# Side-chain replacements in a minibinder against a Marsarchaeota thioesterase domain-containing protein

Target sequence: MGFKLEKFGEGEVELSFSFSERIARRGGIVHGGVVMYSLDSAAGLAVMSLNEGVDQLTIELKVNFLEPLKHSPFKAKGRVLRMGSATAVAEGEVIDAKGTLCAKALGTWFLVKKGLQTPSSSFNK

Starting binder sequence: GKSLRERRLDALKKFFAAYPGATYVESTEETEEGTDLILTADFPDGRLDIRFEASEDEDDKVEIDLYLAAPGSGSFYRALKEAVETIKNQ

Here is the predicted structure of the unmutated complex.
């Protein structure tokens, strides 16, 4: 499944994707797993846009499904709420082409800082 | 010299060539508006499709599509961030 990058930077990300039968369950409704994947991606990328460290790890992501995704194309939006020294909090939302809020997410990421590293930790593990 | 999109393409190729575990392929696509320049970069945890569209009005029009292989990997997100910054710095 692919996303078009519509916006990236300053703690904000917008990804777009379209309805297709590949992402729908029987009955023609987008799978909840696809919605969760889009929220995790948009919010995680929003955190990355502000992350000056070397990596990040998702600690948690809570998703509420509010409405079915009816009107393609869809946007997954991510926005950083707080960039702390060790963690970041970001929200995500999925909106359809008519502006309906279809899903909302709140998540936490661990921020991996630059540090003293031995070369043995880098490759071939 | 080189056009803006050629400089951006060249900078991205240098970035991807130096990025551990990344590979890339250049291609072109003929459209009614001209030749699009395409760079496909594969990473262990995702793929970027970067397209510099031919346009009579703009030569800096960039489309980026991303494909995630697995959730929870921040290394691909960092690659995307650095690719975007590379483009913007040209």
């Amino acid at each position: 499944m692919g996303f078009k990058l519509e916006k990236f930077g300053e703690g904000e990300v917008e990804l777009s994707f379209s309805f297709s039968e590949r992402i729908a369950r029987r009955g023609g409704i987008v799978h909840g797993g696809v919605v969760m994947y889009s929220l995790d991606s948009a919010a995680g990328l929003a955190v990355m846009s502000l992350n000056e460290g070397v990596d990040q790890l998702t600690i948690e992501l809570k998703v509420n499904f509010l409405e079915p995704l009816k009107h393609s194309p869809f946007k997954a939006k991510g926005r950083v709420l707080r960039m702390g020294s060790a963690t970041a909090v970001a929200e995500g939302e999925v909106i359809d082409a008519k502006g309906t809020l279809c899903a909302k997410a709140l998540g936490t990421w661990f921020l991996v800082k630059k540090g003293l590293q031995t070369p043995s930790s880098s490759f071939n593990k | 010299g080189k056009s803006l999109r050629e400089r951006r393409l060249d900078a991205l190729k240098k970035f991807f060539a130096a990025y551990p575990g990344a590979t890339y392929v250049e291609s072109t696509e003929e459209t009614e508006e001209g030749t699009d320049l395409i760079l496909t970069a594969d990473f262990p945890d995702g793929r970027l499709d970067i397209r510099f569209e031919a346009s009579e009005d703009e030569d800096d029009k960039v489309e980026i599509d991303l494909y995630l292989a697995a959730p929870g990997s921040g290394s691909f997100y960092r690659a995307l961030k650095e690719a975007v910054e590379t483009i913007k710095n040209q």

The target was a thioesterase domain-containing protein from Candidatus Marsarchaeota group 1, possibly represented here by a single domain. Its site comprised an N-terminal strand (F3, K4, L5, F8), a helical surface (Y37 to S49) and the following stretch (N51 to T58). The 90-residue binder paired its fourth strand with the target's N-terminal strand and laid its second helix against target L45 and M48.

All structures and binding changes were computed from modelled interfaces, not measured. Each step made several replacements in the template, the best binder up to that point.

## 1. D65->Q, L68->F, G72->A, K81->D

This variant was predicted to bind much more weakly than the starting design, which remained the template. It could not be placed reliably on the target, so its contacts were unknown. Binder K81 had lain against target F8, M48 and S49 and hydrogen-bonded to the backbone of M48 and N51. Aspartate is shorter and cannot donate such bonds, making it one plausible cause.

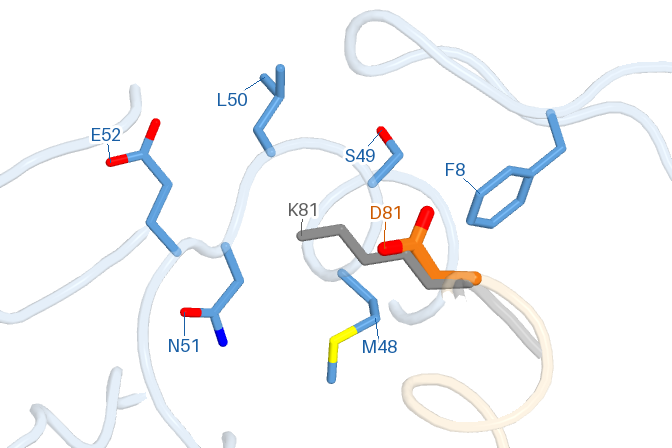
K81->D overlaid on the template's pose, with the old side chain gray, the new one orange and target residues, including F8, M48 and N51, blue. Here and below, any dashes link polar atoms that lie close in one sampled model; the text goes by what most predictions agree on, which may be fewer bonds.

## 2. S75->K, Y77->V, K81->I

Much weaker binding was again predicted, and the variant was discarded. Binder I81 still reached target F8 but lost M48, S49 and both backbone hydrogen bonds, which a hydrocarbon side chain cannot supply. Binder V77 gave up target G44, while position 75 still only grazed target D55. Removing the lysine probably contributed, although that change was not isolated.

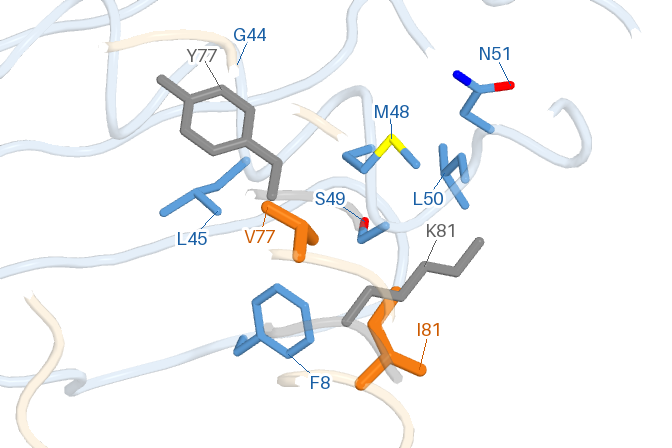
K81->I and Y77->V beside target F8, G44, L45, M48 and N51.

## 3. D65->I, L68->P, G72->S, A83->T

The resulting design was predicted to bind more tightly and became the template, carrying all four replacements forward. In the binder's pairing strand, I65 rested against target G2, whereas aspartate had only brushed F3 and K4; isoleucine also generally favors strands. Binder P68 preserved leucine's contacts with target F3 and Y37. Binder S72 approached target D40, Q56 and T58, binder S75 gained a backbone hydrogen bond to target D55, and binder T83 made no lasting contact. No single replacement could be credited.

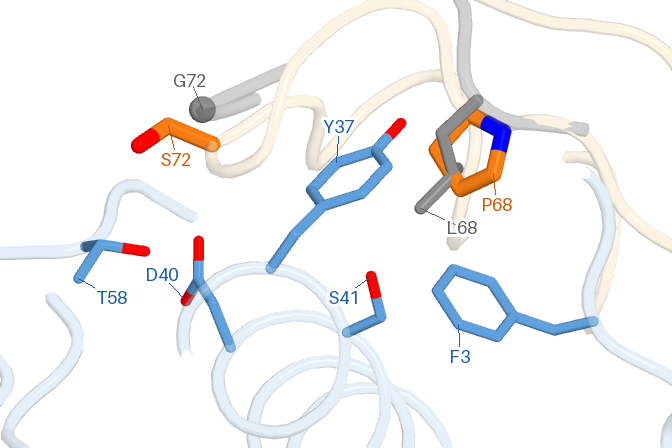
L68->P and G72->S with target F3, Y37, D40, S41 and T58.

## 4. E63->L, P71->S, R78->Q, L80->H

Predicted to bind far more weakly, this combination was dropped. No dependable complex emerged, leaving only the former contacts as a guide. Binder E63 had formed a salt bridge with target K4, while binder P71, R78 and L80 had covered target Y37, M48 and L45, respectively. Removing the charge pair and placing polar groups against hydrophobic surface could both have been costly.

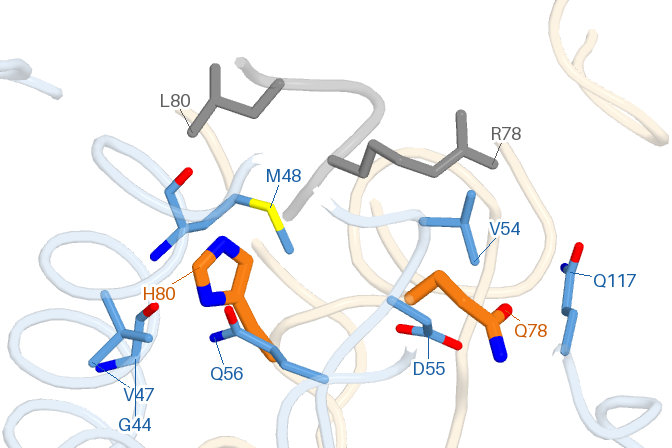
R78->Q and L80->H superposed on the template's pose, near target G44, M48 and V54.

## 5. L66->Y, S75->V, K88->F

The template was retained because this variant was predicted to bind more weakly. Binder Y66 maintained strand pairing with target F3 and exchanged target L5 for L15, L45 and a hydrogen bond to S41. Meanwhile, binder Y77 lost target G44, suggesting that the added ring disturbed nearby packing. Binder V75 kept its backbone bond to target D55, and binder F88 lost lysine's marginal contact with target F8.

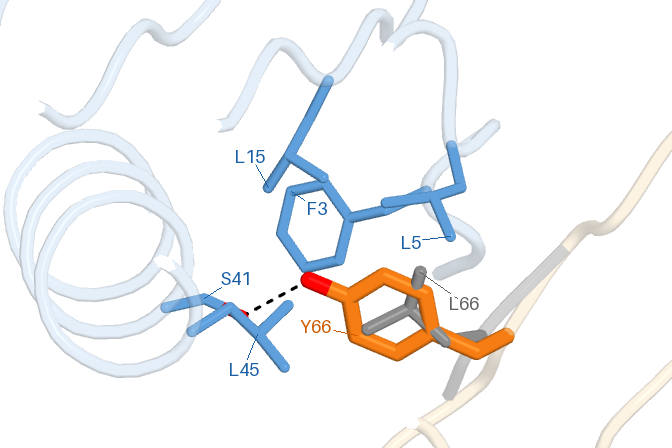
L66->Y among target F3, L5, L15, S41 and L45.

## 6. F52->L, I65->T, G74->A, S75->N

This design was predicted to bind about as tightly as the template and was not adopted. Binder T65, branched like isoleucine, remained against target G2. In the binder's second helix, A74 gained packing with target Q56 while N75 lost the bond to target D55, changes that may have offset each other. Binder position 52 stayed outside the interface.

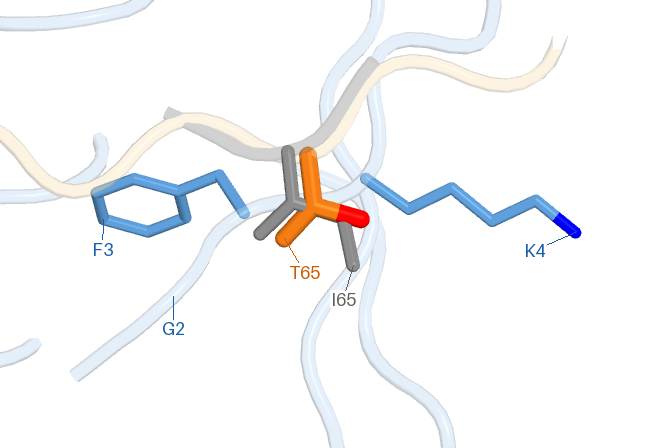
I65->T alongside target G2, F3 and K4.

## 7. I64->M, R78->Q, L80->A

With these replacements the binder was predicted to bind much more weakly, so none was kept. Binder M64 preserved pairing and packing with target L5. However, binder Q78 lost both packing and a hydrogen bond with target V54, and the small A80 scarcely reached target L45. Binder L66 also lost its packing against target F3. Poorer coverage of hydrophobic surface was a likely explanation.

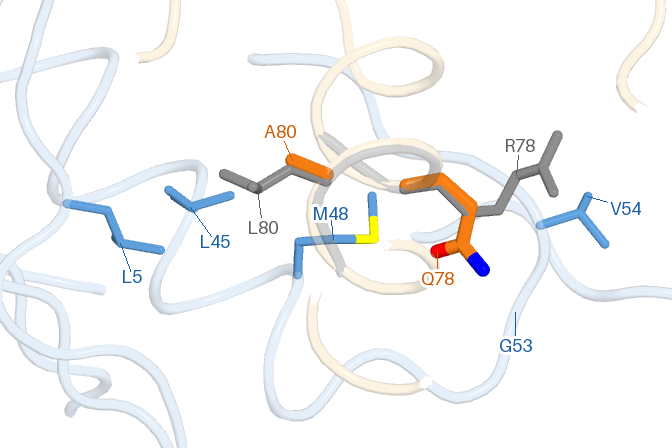
R78->Q and L80->A facing target L5, L45, M48 and V54.

## 8. I65->L, A69->N, K88->M

Predicted binding was essentially unchanged, and the template stood. Binder L65 shifted its packing from target G2 to K4, apparently an even exchange. Binder N69 merely skimmed target Y37, as alanine had, and binder M88 gave up only a faint contact with target F8.

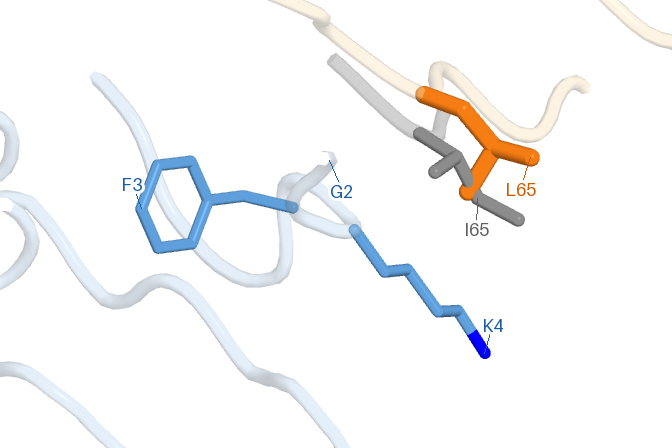
I65->L next to target G2, F3 and K4.

## 9. L66->M, G74->I, Y77->F, V84->A

The variant was predicted to bind far more weakly and was set aside. Binder I74 added bulk against target M48 and D55, while the unchanged binder S75 and K81 lost their hydrogen bonds to the target, possibly because the helix was displaced. Binder F77, lacking the hydroxyl, lost a bond to target S41 as well as contact with G44. Binder A84 no longer reached target F8, and binder M66 traded target L5 for L15.

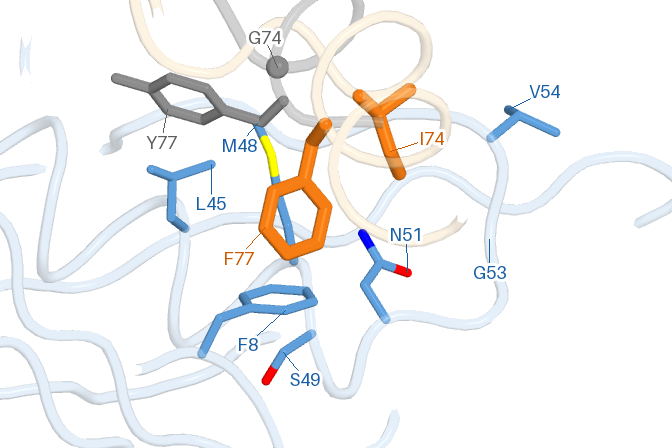
Y77->F and G74->I near target L45, M48, G53 and V54.

## 10. L9->A, Y24->F, I65->T, S72->G

Neither tighter nor weaker binding was predicted, leaving the template in place. Binder positions 9 and 24 had no persistent target contact before or after, and T65 again held target G2. In the binder's loop, G72 hydrogen-bonded to target D40 through its backbone, suggesting that serine was dispensable in this setting.

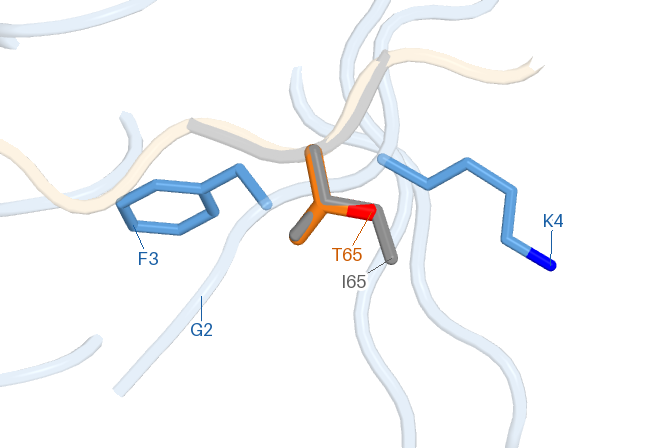
I65->T shown with target G2, F3 and K4.

## 11. A70->W, Y77->S, R78->L

This combination was also predicted to bind about as tightly as the template and was not carried forward. Binder S77 retained target M48 but lost S41, G44 and L45. The large ring of binder W70 settled against target Y37, perhaps compensating. Binder L78 covered target M48 and V54 without arginine's hydrogen bond, suggesting that nonpolar contact mattered more than charge there.

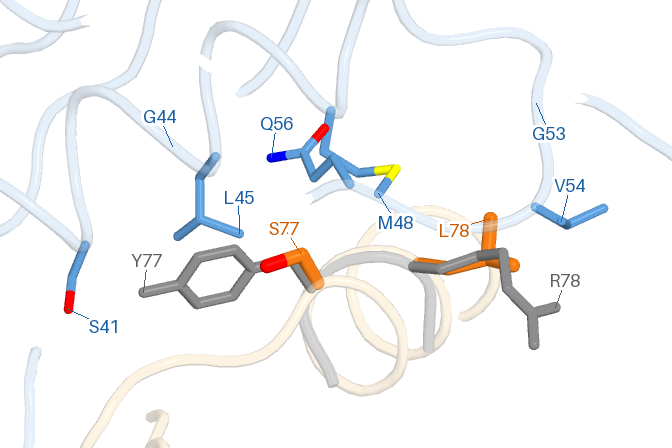
Y77->S and R78->L with target S41, G44, L45, M48 and V54.

## 12. G74->A, A79->V, E82->Q

Together, these replacements were predicted to make the binder bind more tightly, and all three entered the template. Only binder A74 touched the target, placing its methyl group against D55; alanine may also have steadied the helix relative to glycine. Binder I65 and L80 gained target K4 and L5, respectively, although binder P68 lost target F3, and both P68 and S75 lost backbone hydrogen bonds. Since G74->A had also appeared in the neutral step 6, indirect effects of binder V79 or Q82 remained possible.

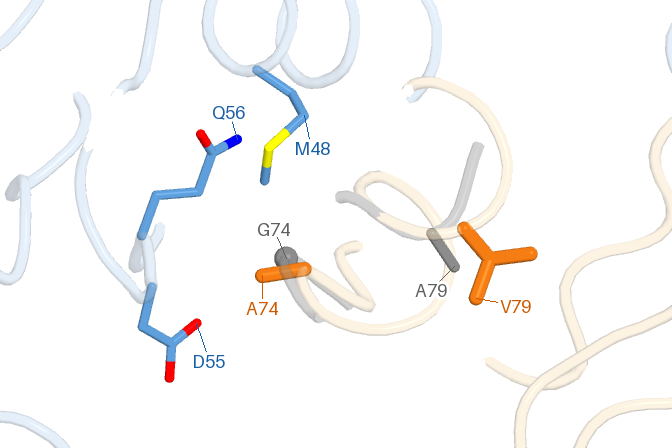
G74->A and A79->V with target M48, D55 and Q56.

## 13. I64->M, L66->V, S72->Y

Relative to the new template, this variant was predicted to bind much more weakly and was rejected. Binder M64 and V66 maintained strand pairing, but the shorter valine lost packing with target F3. Binder S72 had hydrogen-bonded to target D40 and T58 in this template. Tyrosine made neither bond, probably because its ring carried the hydroxyl too far out.

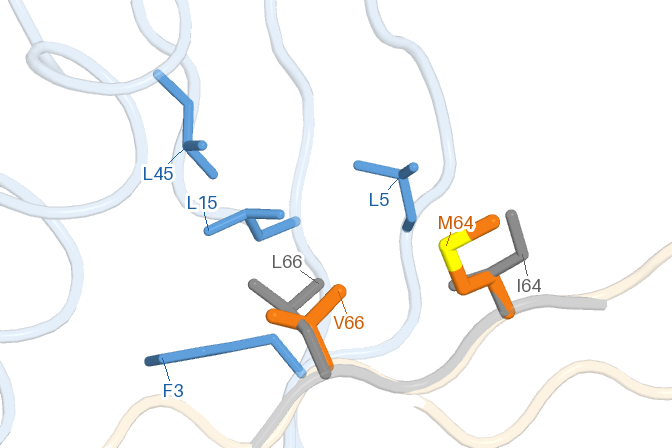
L66->V and I64->M opposite target F3, L5, L15 and L45.

## 14. E63->D, I64->V, K81->N

Weaker binding was predicted, so the template was unchanged. Binder D63 preserved the salt bridge to target K4, and binder V64 kept its contacts with target L5. Binder N81 retained only target F8, losing M48, S49 and N51. Asparagine can donate hydrogen bonds but presumably lacked lysine's reach. Binder I65, R78 and L80 also lost some packing.

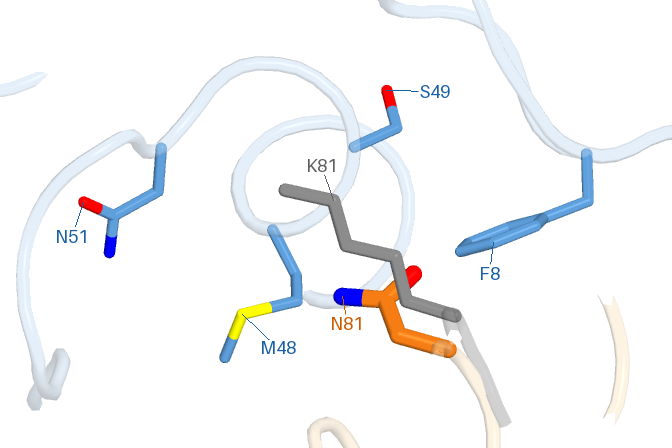
K81->N beside target F8, M48, S49 and N51.

## 15. I65->E, Y67->F, K81->D, Q82->L

This design, predicted to bind far more weakly, was discarded. Binder D81 kept only target F8, and its negative charge was probably ill suited to the backbone carbonyls that lysine had engaged. Along the binder's strand, E65 lost close packing with target G2 and K4, and F67 lost target M1. Binder position 82 remained clear of the target.

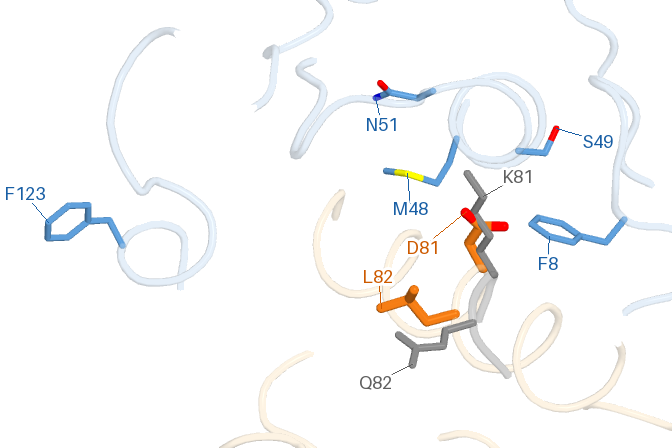
K81->D and Q82->L with target F8, M48, S49, N51 and F123.

## 16. E63->L, L66->F, Q82->R, K88->A

The variant was predicted to bind more weakly and did not replace the template. Binder L63 still touched target K4 but could not form the salt bridge. Binder F66 added target L5, L15 and L45, so this extra packing may have introduced strain or failed to offset the lost charge pair. Binder R82 and A88 made no sustained contact.

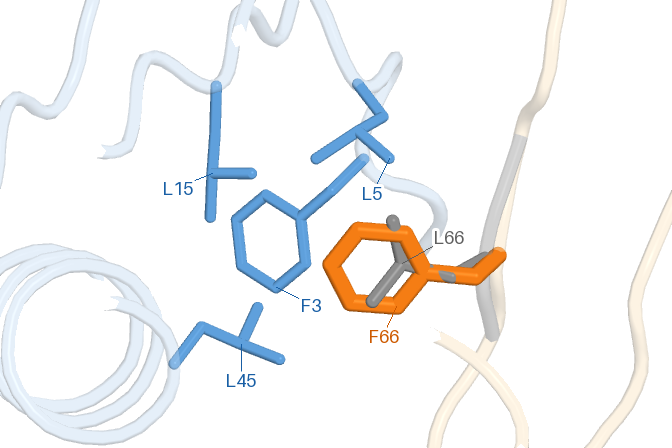
L66->F among target F3, L5, L15 and L45.

## What the predictions favored

The best design came from step 12 and was predicted to bind more tightly than the start, with a confidently modelled interface. It carried D65->I, L68->P, G72->S, G74->A, A79->V, E82->Q and A83->T.

Final binder sequence: GKSLRERRLDALKKFFAAYPGATYVESTEETEEGTDLILTADFPDGRLDIRFEASEDEDDKVEIILYPAAPSSASFYRVLKQTVETIKNQ

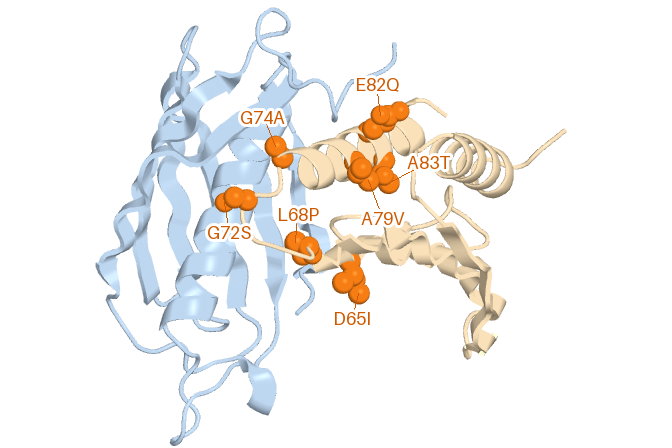
The final complex, with the target pale blue, the binder pale orange and side chains differing from the start as orange spheres.

Because replacements came in groups, preferences at individual positions remained inferences. Along the target's N-terminal strand, the predictions favored backbone pairing through binder I64 and L66, an acidic residue at 63 facing target K4, and an uncharged residue at 65. Beyond these, binder P68 and P71 covered target Y37, and a small residue at 72 suited target D40.

On the binder's helix, the predictions favored alanine at 74, a side chain able to cover target M48 at 78, and hydrophobic L80 and V84 against target L45 and F8. Binder Y77 packed broadly but was replaceable in one combination. The most consistent preference was for binder K81, long enough to cross target F8 and M48 and donate hydrogen bonds to the backbone beyond.

The changes to avoid were those that accompanied weaker predicted binding: replacing binder K81, L66 or I64, removing the charge at 63, adding bulk at 72 or 74, placing glutamine at 78 or histidine at 80, and trimming 80 or 84 to alanine.